Side-chain changes in a minibinder against head decoration protein

The target was head decoration protein from Thermodesulfobacteriota: MEETTLNQKTLIASDTYDPVLKKQTIGTGIDLIAGTILGRVTASRKLLAYAAASNDGSQNPVGVLMEDASAAASDVDAVVGFPGAYVKGNMIGLDQAGEDALEARGIIFI

The starting minibinder was: SEEQIKQLKRFLKAIDFRIRLLTKILNGDDDDEDPDYGYYRYYYRNADEGSIEAEISKLERFKESYEARLAALEAA

Predicted structure:
């Protein structure tokens, strides 16, 4: 979809450093919009919004949501960005601790 | 919980910002005071207006859902 492609382009900070994109399961909770920093729940391995104060594993950020995910009532699969360069101003939930942790994984923000 | 309330407020702030920028692009408004507007205008310069309208409508539905959930959490 052209709309999905345009959303991804506003999140990717470099046209010469291709991000690693992979479809992942977004766990049931709330609807998430593209640009949300994601953490992995250890038990289920599903992704939720990064929440520094959580204790289920989602306090550890692992990637960037690359398309909207309607996960309020059910799990959904969505494209997630991993190593790559992303537009810092378009991220949701990125704090300094999360940025430092993601840099260690090859995920940088410009 | 208090953390869920903070998270929903963060999402509401982000979604309001995106709706505002997309609305400006759709209406052809020129806003030199907002550096993020120029960035969005450039990336959406070839986008179909119907696609921008559809994106705004989706974001408005998410916003309504966030507001309802936030109200329920604050009432508890």
């Amino acid at each position: 979809m052209e709309e999905t492609t345009l959303n991804q382009k506003t999140l990717i900070a470099s046209d010469t450093y291709d991000p690693v994109l992979k479809k992942q399961t977004i766990g049931t909770g709330i609807d998430l919009i593209a640009g949300t920093i994601l953490g992995r729940v250890t038990a289920s391995r599903k992704l939720l919004a990064y929440a520094a104060a959580s204790n289920d594993g989602s306090q550890n950020p692992v990637g960037v949501l690359m398309e909207d995910a309607s996960a309020a009532a059910s799990d959904v699969d969505a494209v997630v960005g991993f190593p790559g360069a992303y537009v810092k101003g378009n991220m949701i939930g990125l704090d300094q601790a999360g940025e430092d942790a993601l840099e260690a994984r090859g995920i940088i923000f410009i | 919980s208090e953390e869920q309330i903070k998270q929903l407020k963060r999402f509401l702030k982000a979604i309001d910002f995106r709706i505002r920028l997309l609305t400006k692009i759709l209406n052809g408004d020129d806003d030199d005071e907002d550096p993020d507007y120029g960035y969005y205008r450039y990336y959406y310069r070839n986008a179909d207006e119907g696609s921008i309208e559809a994106e705004i409508s989706k974001l408005e539905r998410f916003k309504e859902s966030y507001e309802a959930r936030l109200a329920a959490l604050e009432a508890a």

All structures and effects on binding were computed predictions, not measurements.

The first candidate put aspartate in place of the binder's Arg10, in helix 1. Following this change, the target was predicted to be bound better than by the starting design. Arginine had rested against target Ile92, which aspartate only grazed, but binder Glu3 gained hydrogen bonds to the target backbone at Ala52 and Ala53, so the benefit may have been indirect. This candidate became the incumbent, the design on which further changes were made.

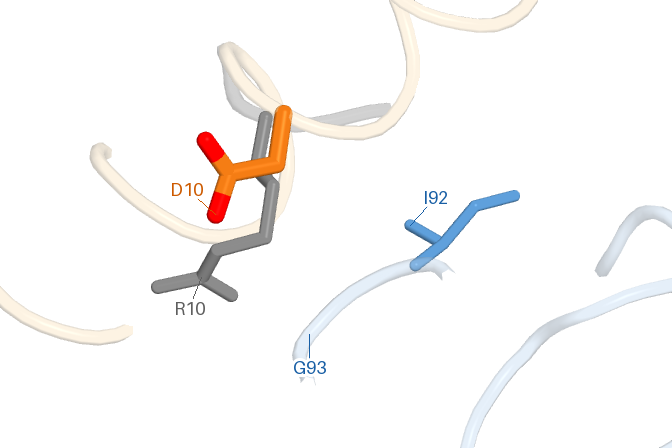
Aspartate in place of Arg10 near target Ile92 and Gly93, with the old side chain gray, the new one orange and target residues blue. Only one of the repeated predictions is pictured each time, with dashes for its possible hydrogen bonds; a bond that most other predictions lack is treated as absent in the text.

Next came glutamine in place of Phe11 and methionine in place of Tyr39. Relative to the incumbent, the pair strengthened the predicted association, and both were kept. Phe11 had lain against target Ile30, Leu32, Thr36 and Ile92; glutamine stayed on Leu32 and hydrogen-bonded to Thr36 and the Ile33 backbone. In helix 2, position 39 moved from target Thr10 to Val87 and Gly89. An amide plausibly suited the polar groups amid this hydrophobic patch, though either change could have brought the gain.

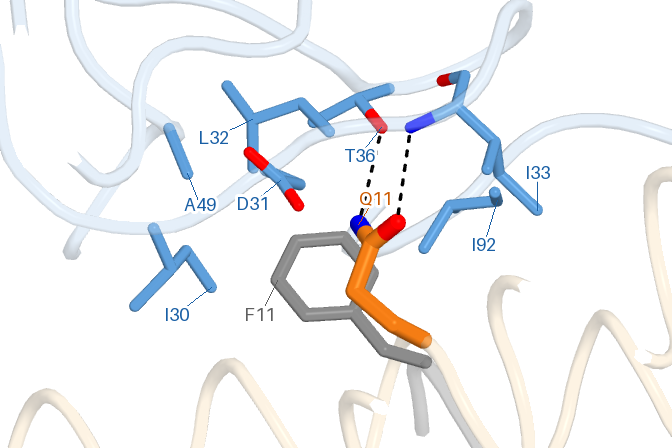
Glutamine in place of Phe11, with target Leu32, Ile33 and Thr36.

When tyrosine was modeled in place of Lys58, in helix 3, the complex was destabilized. Lysine had formed a salt bridge with target Asp68. Tyrosine still touched that residue and hydrogen-bonded to it, but a neutral hydroxyl was probably a poor substitute for a complementary charge.

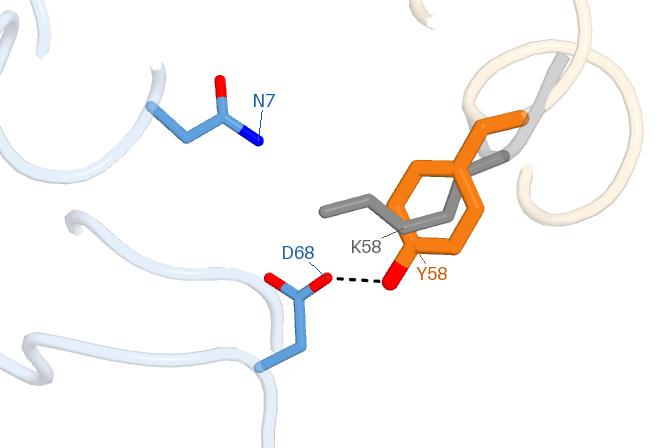
Tyrosine in place of Lys58, with target Asn7 and Asp68.

For the candidate with isoleucine in place of Ala14 and aspartate in place of Phe62, predicted binding strength shrank. Isoleucine added target Ile33 and Asn90 to alanine's contact with Ile92. In helix 3, however, a ring lying across target Asp31, Ile33 and Asp68 gave way to a carboxylate near Asp68. Lost packing and charge repulsion seemed the likelier cause, although neither change was tried alone.

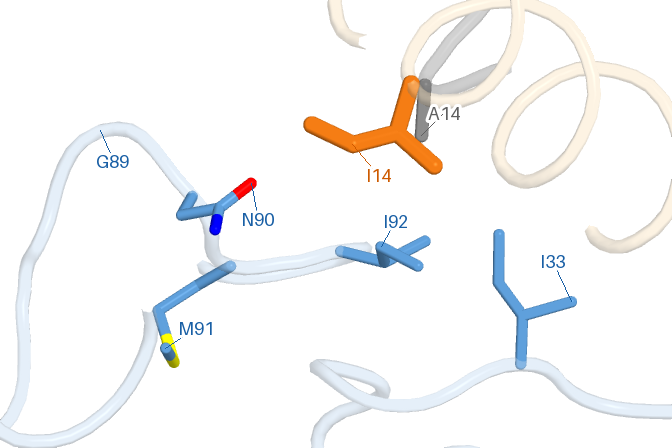
Isoleucine in place of Ala14, with target Ile33, Asn90 and Ile92.

Following the introduction of methionine in place of Glu55, in helix 3, the target was predicted to be bound worse than by the incumbent. Glutamate had scarcely reached target Leu6 and Asn7. Methionine settled against Leu6, and binder Lys58 gained a salt bridge to the target's Glu3, so the contacts did not explain the decline.

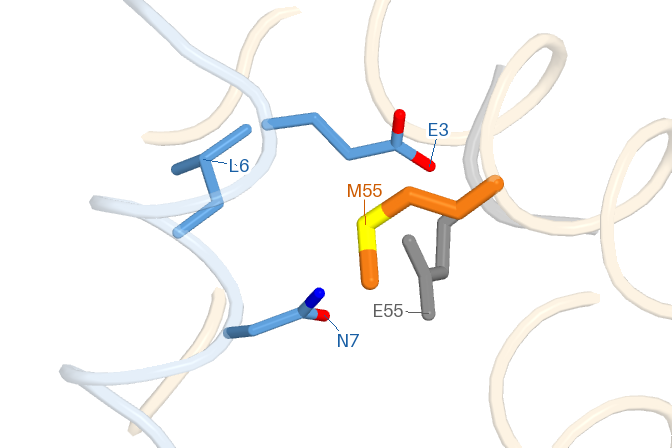
Methionine in place of Glu55, with target Glu3, Leu6 and Asn7.

Relative to the incumbent, isoleucine in place of Arg18 together with asparagine in place of Tyr44 greatly weakened the predicted association. From helix 1, arginine had hydrogen-bonded to the target backbone at Ala34 and Asn90 and to the Asn90 side chain. Isoleucine, with no side-chain donor, merely brushed target Ile33. Position 44 kept target Leu6 but lost Thr10, so both changes may have contributed.

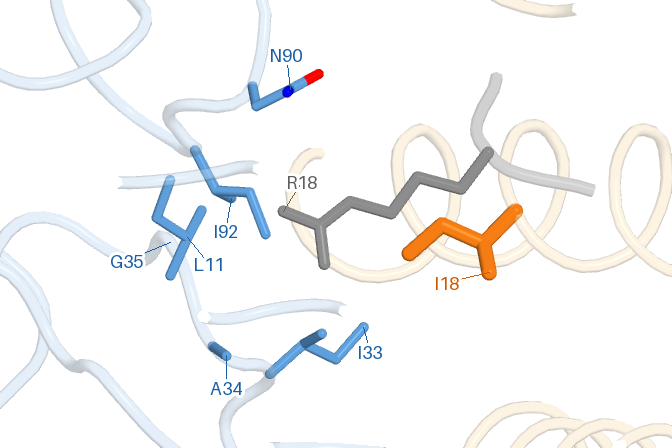
Isoleucine in place of Arg18, with target Ile33, Ala34 and Asn90.

When isoleucine in place of Gln7 and leucine in place of Gly38 were modeled, the complex was stabilized, and both were carried forward. Isoleucine retained glutamine's contact with target Ala49 and added Ile30, a natural partner for an aliphatic group. Leu38, like the glycine, made no lasting contact with the target, though it may have steadied helix 2. Their contributions could not be separated.

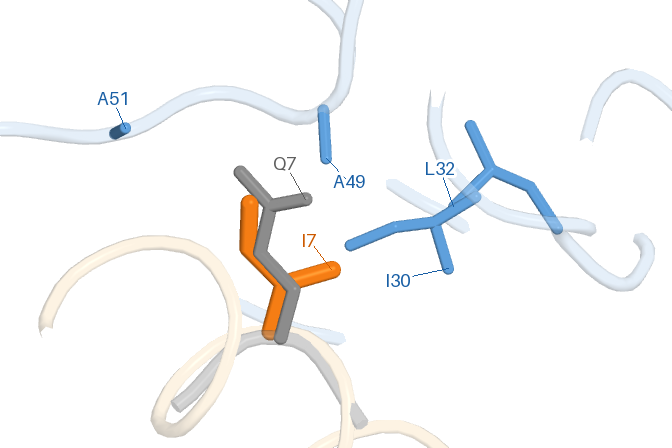
Isoleucine in place of Gln7, with target Ile30, Leu32 and Ala49.

For the candidate with tyrosine in place of Gln11, computed binding strength fell sharply. The ring covered target Ile30, Leu32, Thr36 and Ile92, much as phenylalanine had, but glutamine's hydrogen bonds disappeared, as did the bond from binder Arg18 to the side chain of target Asn90. Polar pairing apparently mattered more here than broad coverage.

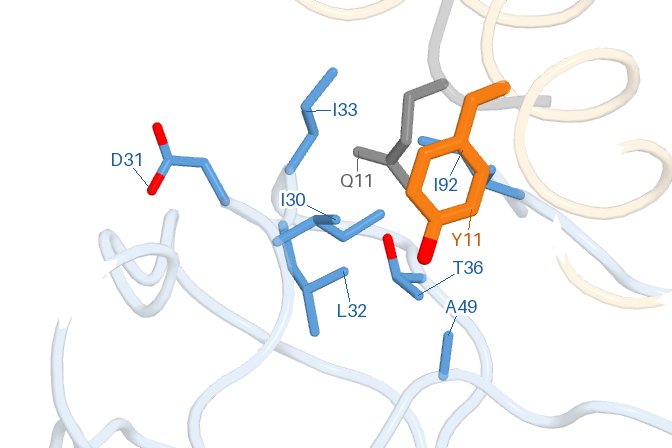
Tyrosine in place of Gln11, with target Ile30, Leu32, Thr36 and Ile92.

With tyrosine in place of Arg18, the target was predicted to be bound far worse than by the incumbent. The ring leaned on target Ile33 but reproduced none of arginine's hydrogen bonds to Ala34 and Asn90. Because this change came alone, it suggested that packing could not stand in for the guanidinium group.

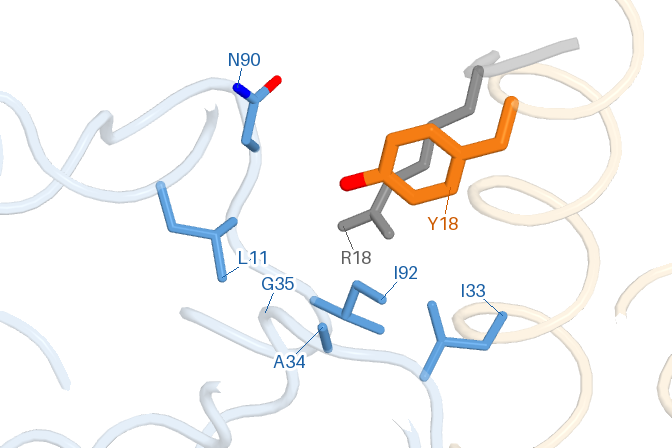
Tyrosine in place of Arg18, with target Ile33, Ala34 and Asn90.

The next candidate combined valine in place of Leu8, glutamate in place of Tyr43 and phenylalanine in place of Tyr66, one change in each helix. Relative to the incumbent, they strengthened the predicted association, and all were kept. Valine stayed on target Ile30, while glutamate held Thr10 and gave up Val87. Phenylalanine lost tyrosine's hydrogen bond to the backbone of target Asp31, but still lay against that residue and also reached Ile33. That nonpolar contact may have helped, but no single change could be credited.

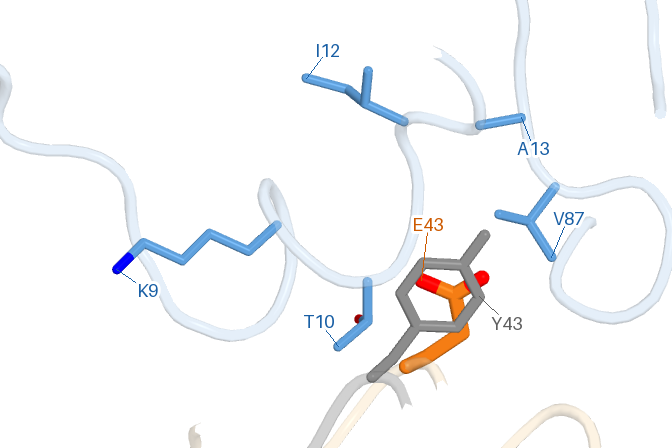
Glutamate in place of Tyr43, with target Lys9, Thr10 and Val87.

When glutamate was modeled in place of Arg18, the complex was strongly destabilized. Glutamate formed a salt bridge with target Lys9, but the hydrogen bonds to Ala34 and Asn90 vanished. A carboxylate cannot donate to backbone carbonyls, and the new ion pair apparently fell well short of compensating.

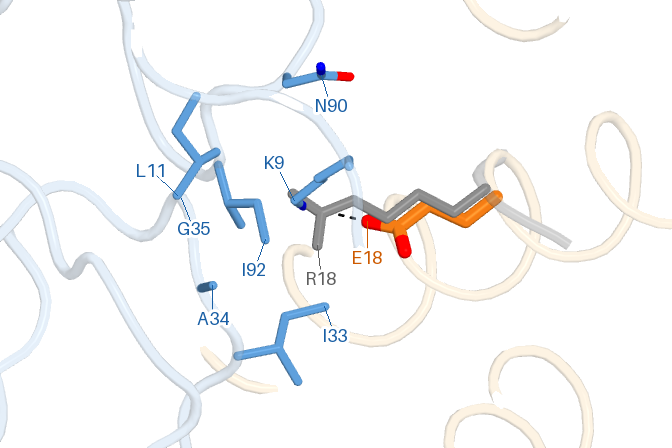
Glutamate in place of Arg18, with target Lys9, Ala34 and Asn90.

For the candidate with valine in place of Gln11 and glutamine in place of Arg69, predicted binding strength dropped steeply. Valine touched target Ile33 but could not make glutamine's hydrogen bonds. In helix 3, position 69 traded a bond to the backbone of target Gly29 for bonds to Asp31. The loss at binder position 11 seemed the likelier cause, though it was not isolated here.

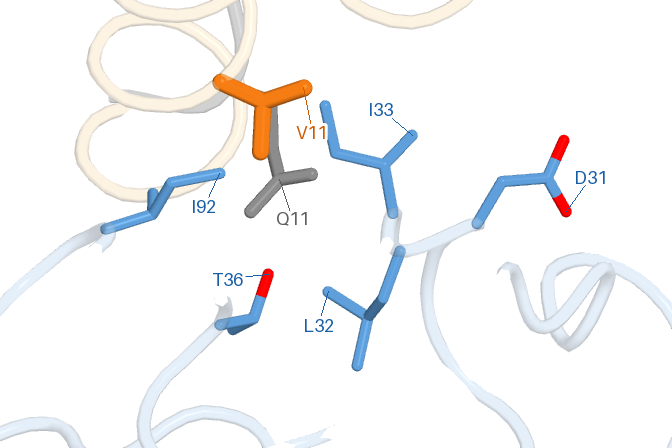
Valine in place of Gln11, with target Leu32, Ile33 and Thr36.

Following the introduction of aspartate in place of Arg18 and lysine in place of Glu43, the target was predicted to be bound far worse than by the incumbent. Aspartate paired with target Lys9, abandoning Ala34 and Asn90, and binder Tyr40 also lost its hold on Asn90. Position 43 still touched target Thr10, so suspicion fell mainly on removing the arginine.

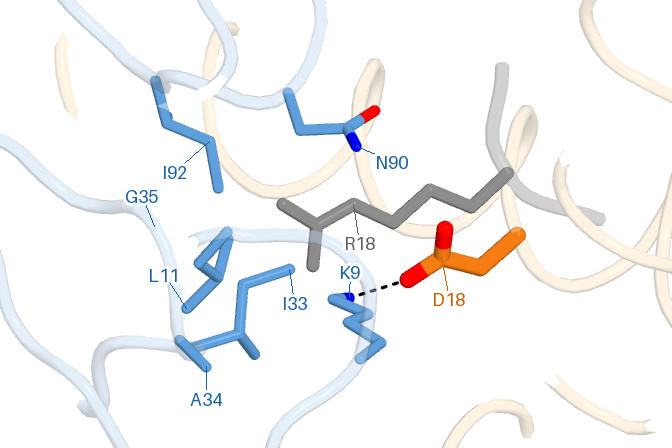
Aspartate in place of Arg18, with target Lys9, Ala34 and Asn90.

Another candidate carried arginine in place of Asp10, tyrosine in place of Gln11 and tyrosine in place of Met39. Relative to the incumbent, these greatly weakened the predicted association, and the binder docked differently. Arg10 formed salt bridges with target Glu99 and Glu103, Tyr11 left the target's Leu32 patch for one including Tyr17 and Ile108, and position 39 moved from target Val87 and Gly89 to Val62 and Arg105. Losing glutamine's hydrogen bonds may have loosened the original arrangement, but the shift obscured the individual effects.

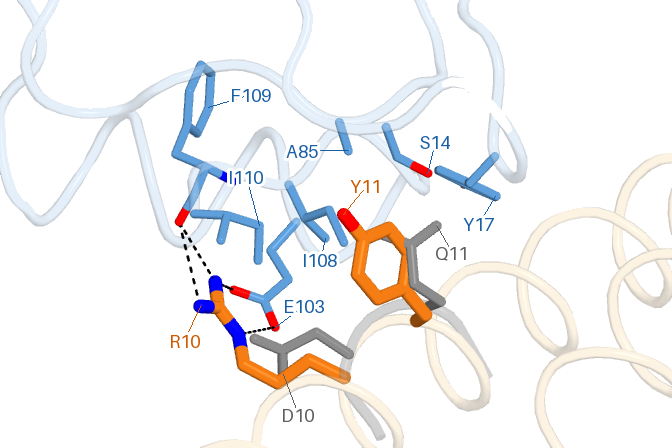
Tyrosine in place of Gln11 and arginine in place of Asp10, with the old binder laid onto the new pose near target Tyr17, Glu103 and Ile108.

When leucine in place of Gln11 and phenylalanine in place of Tyr44 were modeled, the complex was destabilized. Phenylalanine preserved the contacts with target Leu6 and Thr10. Leucine nestled against target Leu32, Ile33 and Ile92 without hydrogen bonding, which again implicated the missing amide, although the lost tyrosine hydroxyl could have played a part.

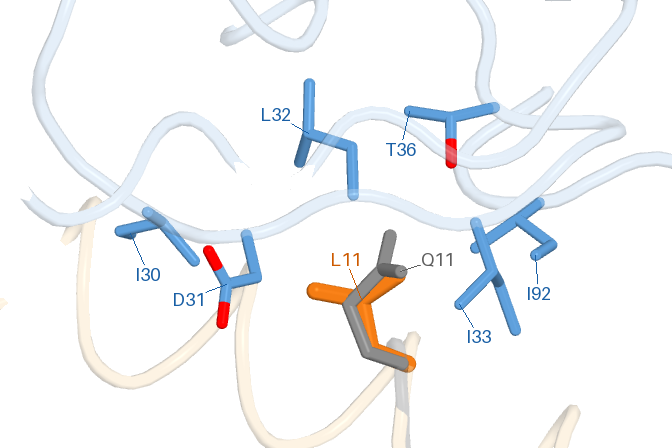
Leucine in place of Gln11, with target Leu32, Ile33 and Ile92.

For the candidate with tyrosine in place of Leu59 and methionine in place of Arg69, predicted binding strength persisted at about the same level, and the incumbent stayed. Leucine had hardly met target Ile33, whereas tyrosine hydrogen-bonded to target Asn7. Methionine exchanged arginine's bond to target Gly29 for contact with Ile30. These helix 3 changes may have offset each other, or each mattered little.

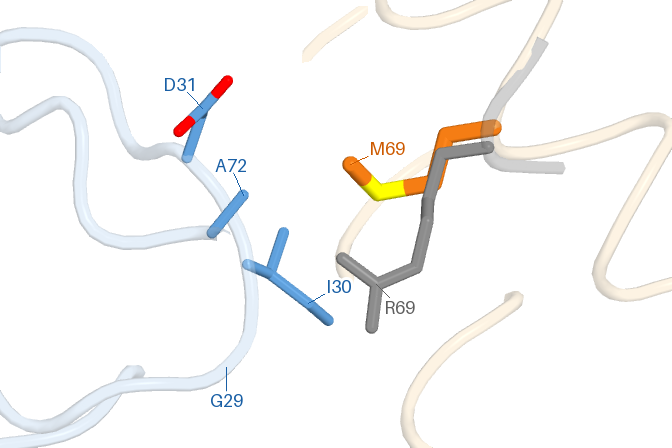
Methionine in place of Arg69, with target Gly29 and Ile30.

The best design overall carried Ile7, Val8, Asp10, Gln11, Leu38, Met39, Glu43 and Phe66. It was predicted to bind far better than the starting design, through a confidently modeled interface, and its sequence was: SEEQIKIVKDQLKAIDFRIRLLTKILNGDDDDEDPDYLMYRYEYRNADEGSIEAEISKLERFKESFEARLAALEAA

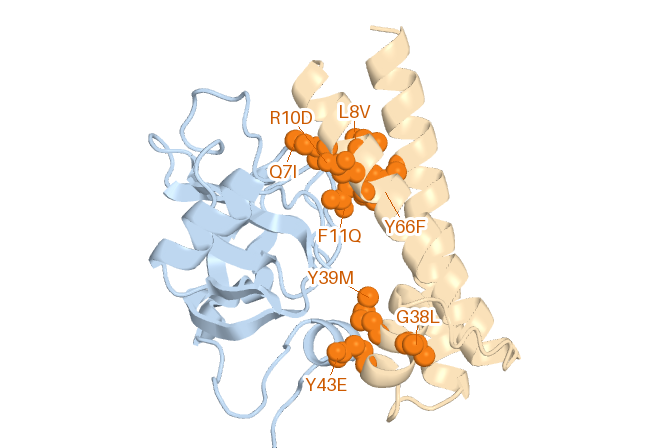
The whole final complex, with the target pale blue, the binder pale orange and side chains that differ from the start as orange spheres.

The predictions favored, above all, hydrogen-bonding side chains on binder helix 1: glutamine at 11 for target Thr36 and the Ile33 backbone, and arginine at 18 for target Ala34 and Asn90. Around them, the binder's aliphatic Ile7, Val8, Ala14 and Ile15 covered target Ile30, Ile33, Ala49 and Ile92. Helix 3 offered the positive Lys58 to target Asp68 and the aromatic Phe62 and Phe66 to target Ile33. On helix 2, where no change was isolated, Met39 met target Val87, Tyr40 bonded to target Asn90, and Tyr44 lay on target Leu6 and Thr10. In the binder, the predictions also preferred aspartate to arginine at 10 and glutamate to methionine at 55. They argued against aromatic or aliphatic residues at 11, hydrophobic or acidic ones at 18, removing the charge at 58 and, less certainly, an acid at 62.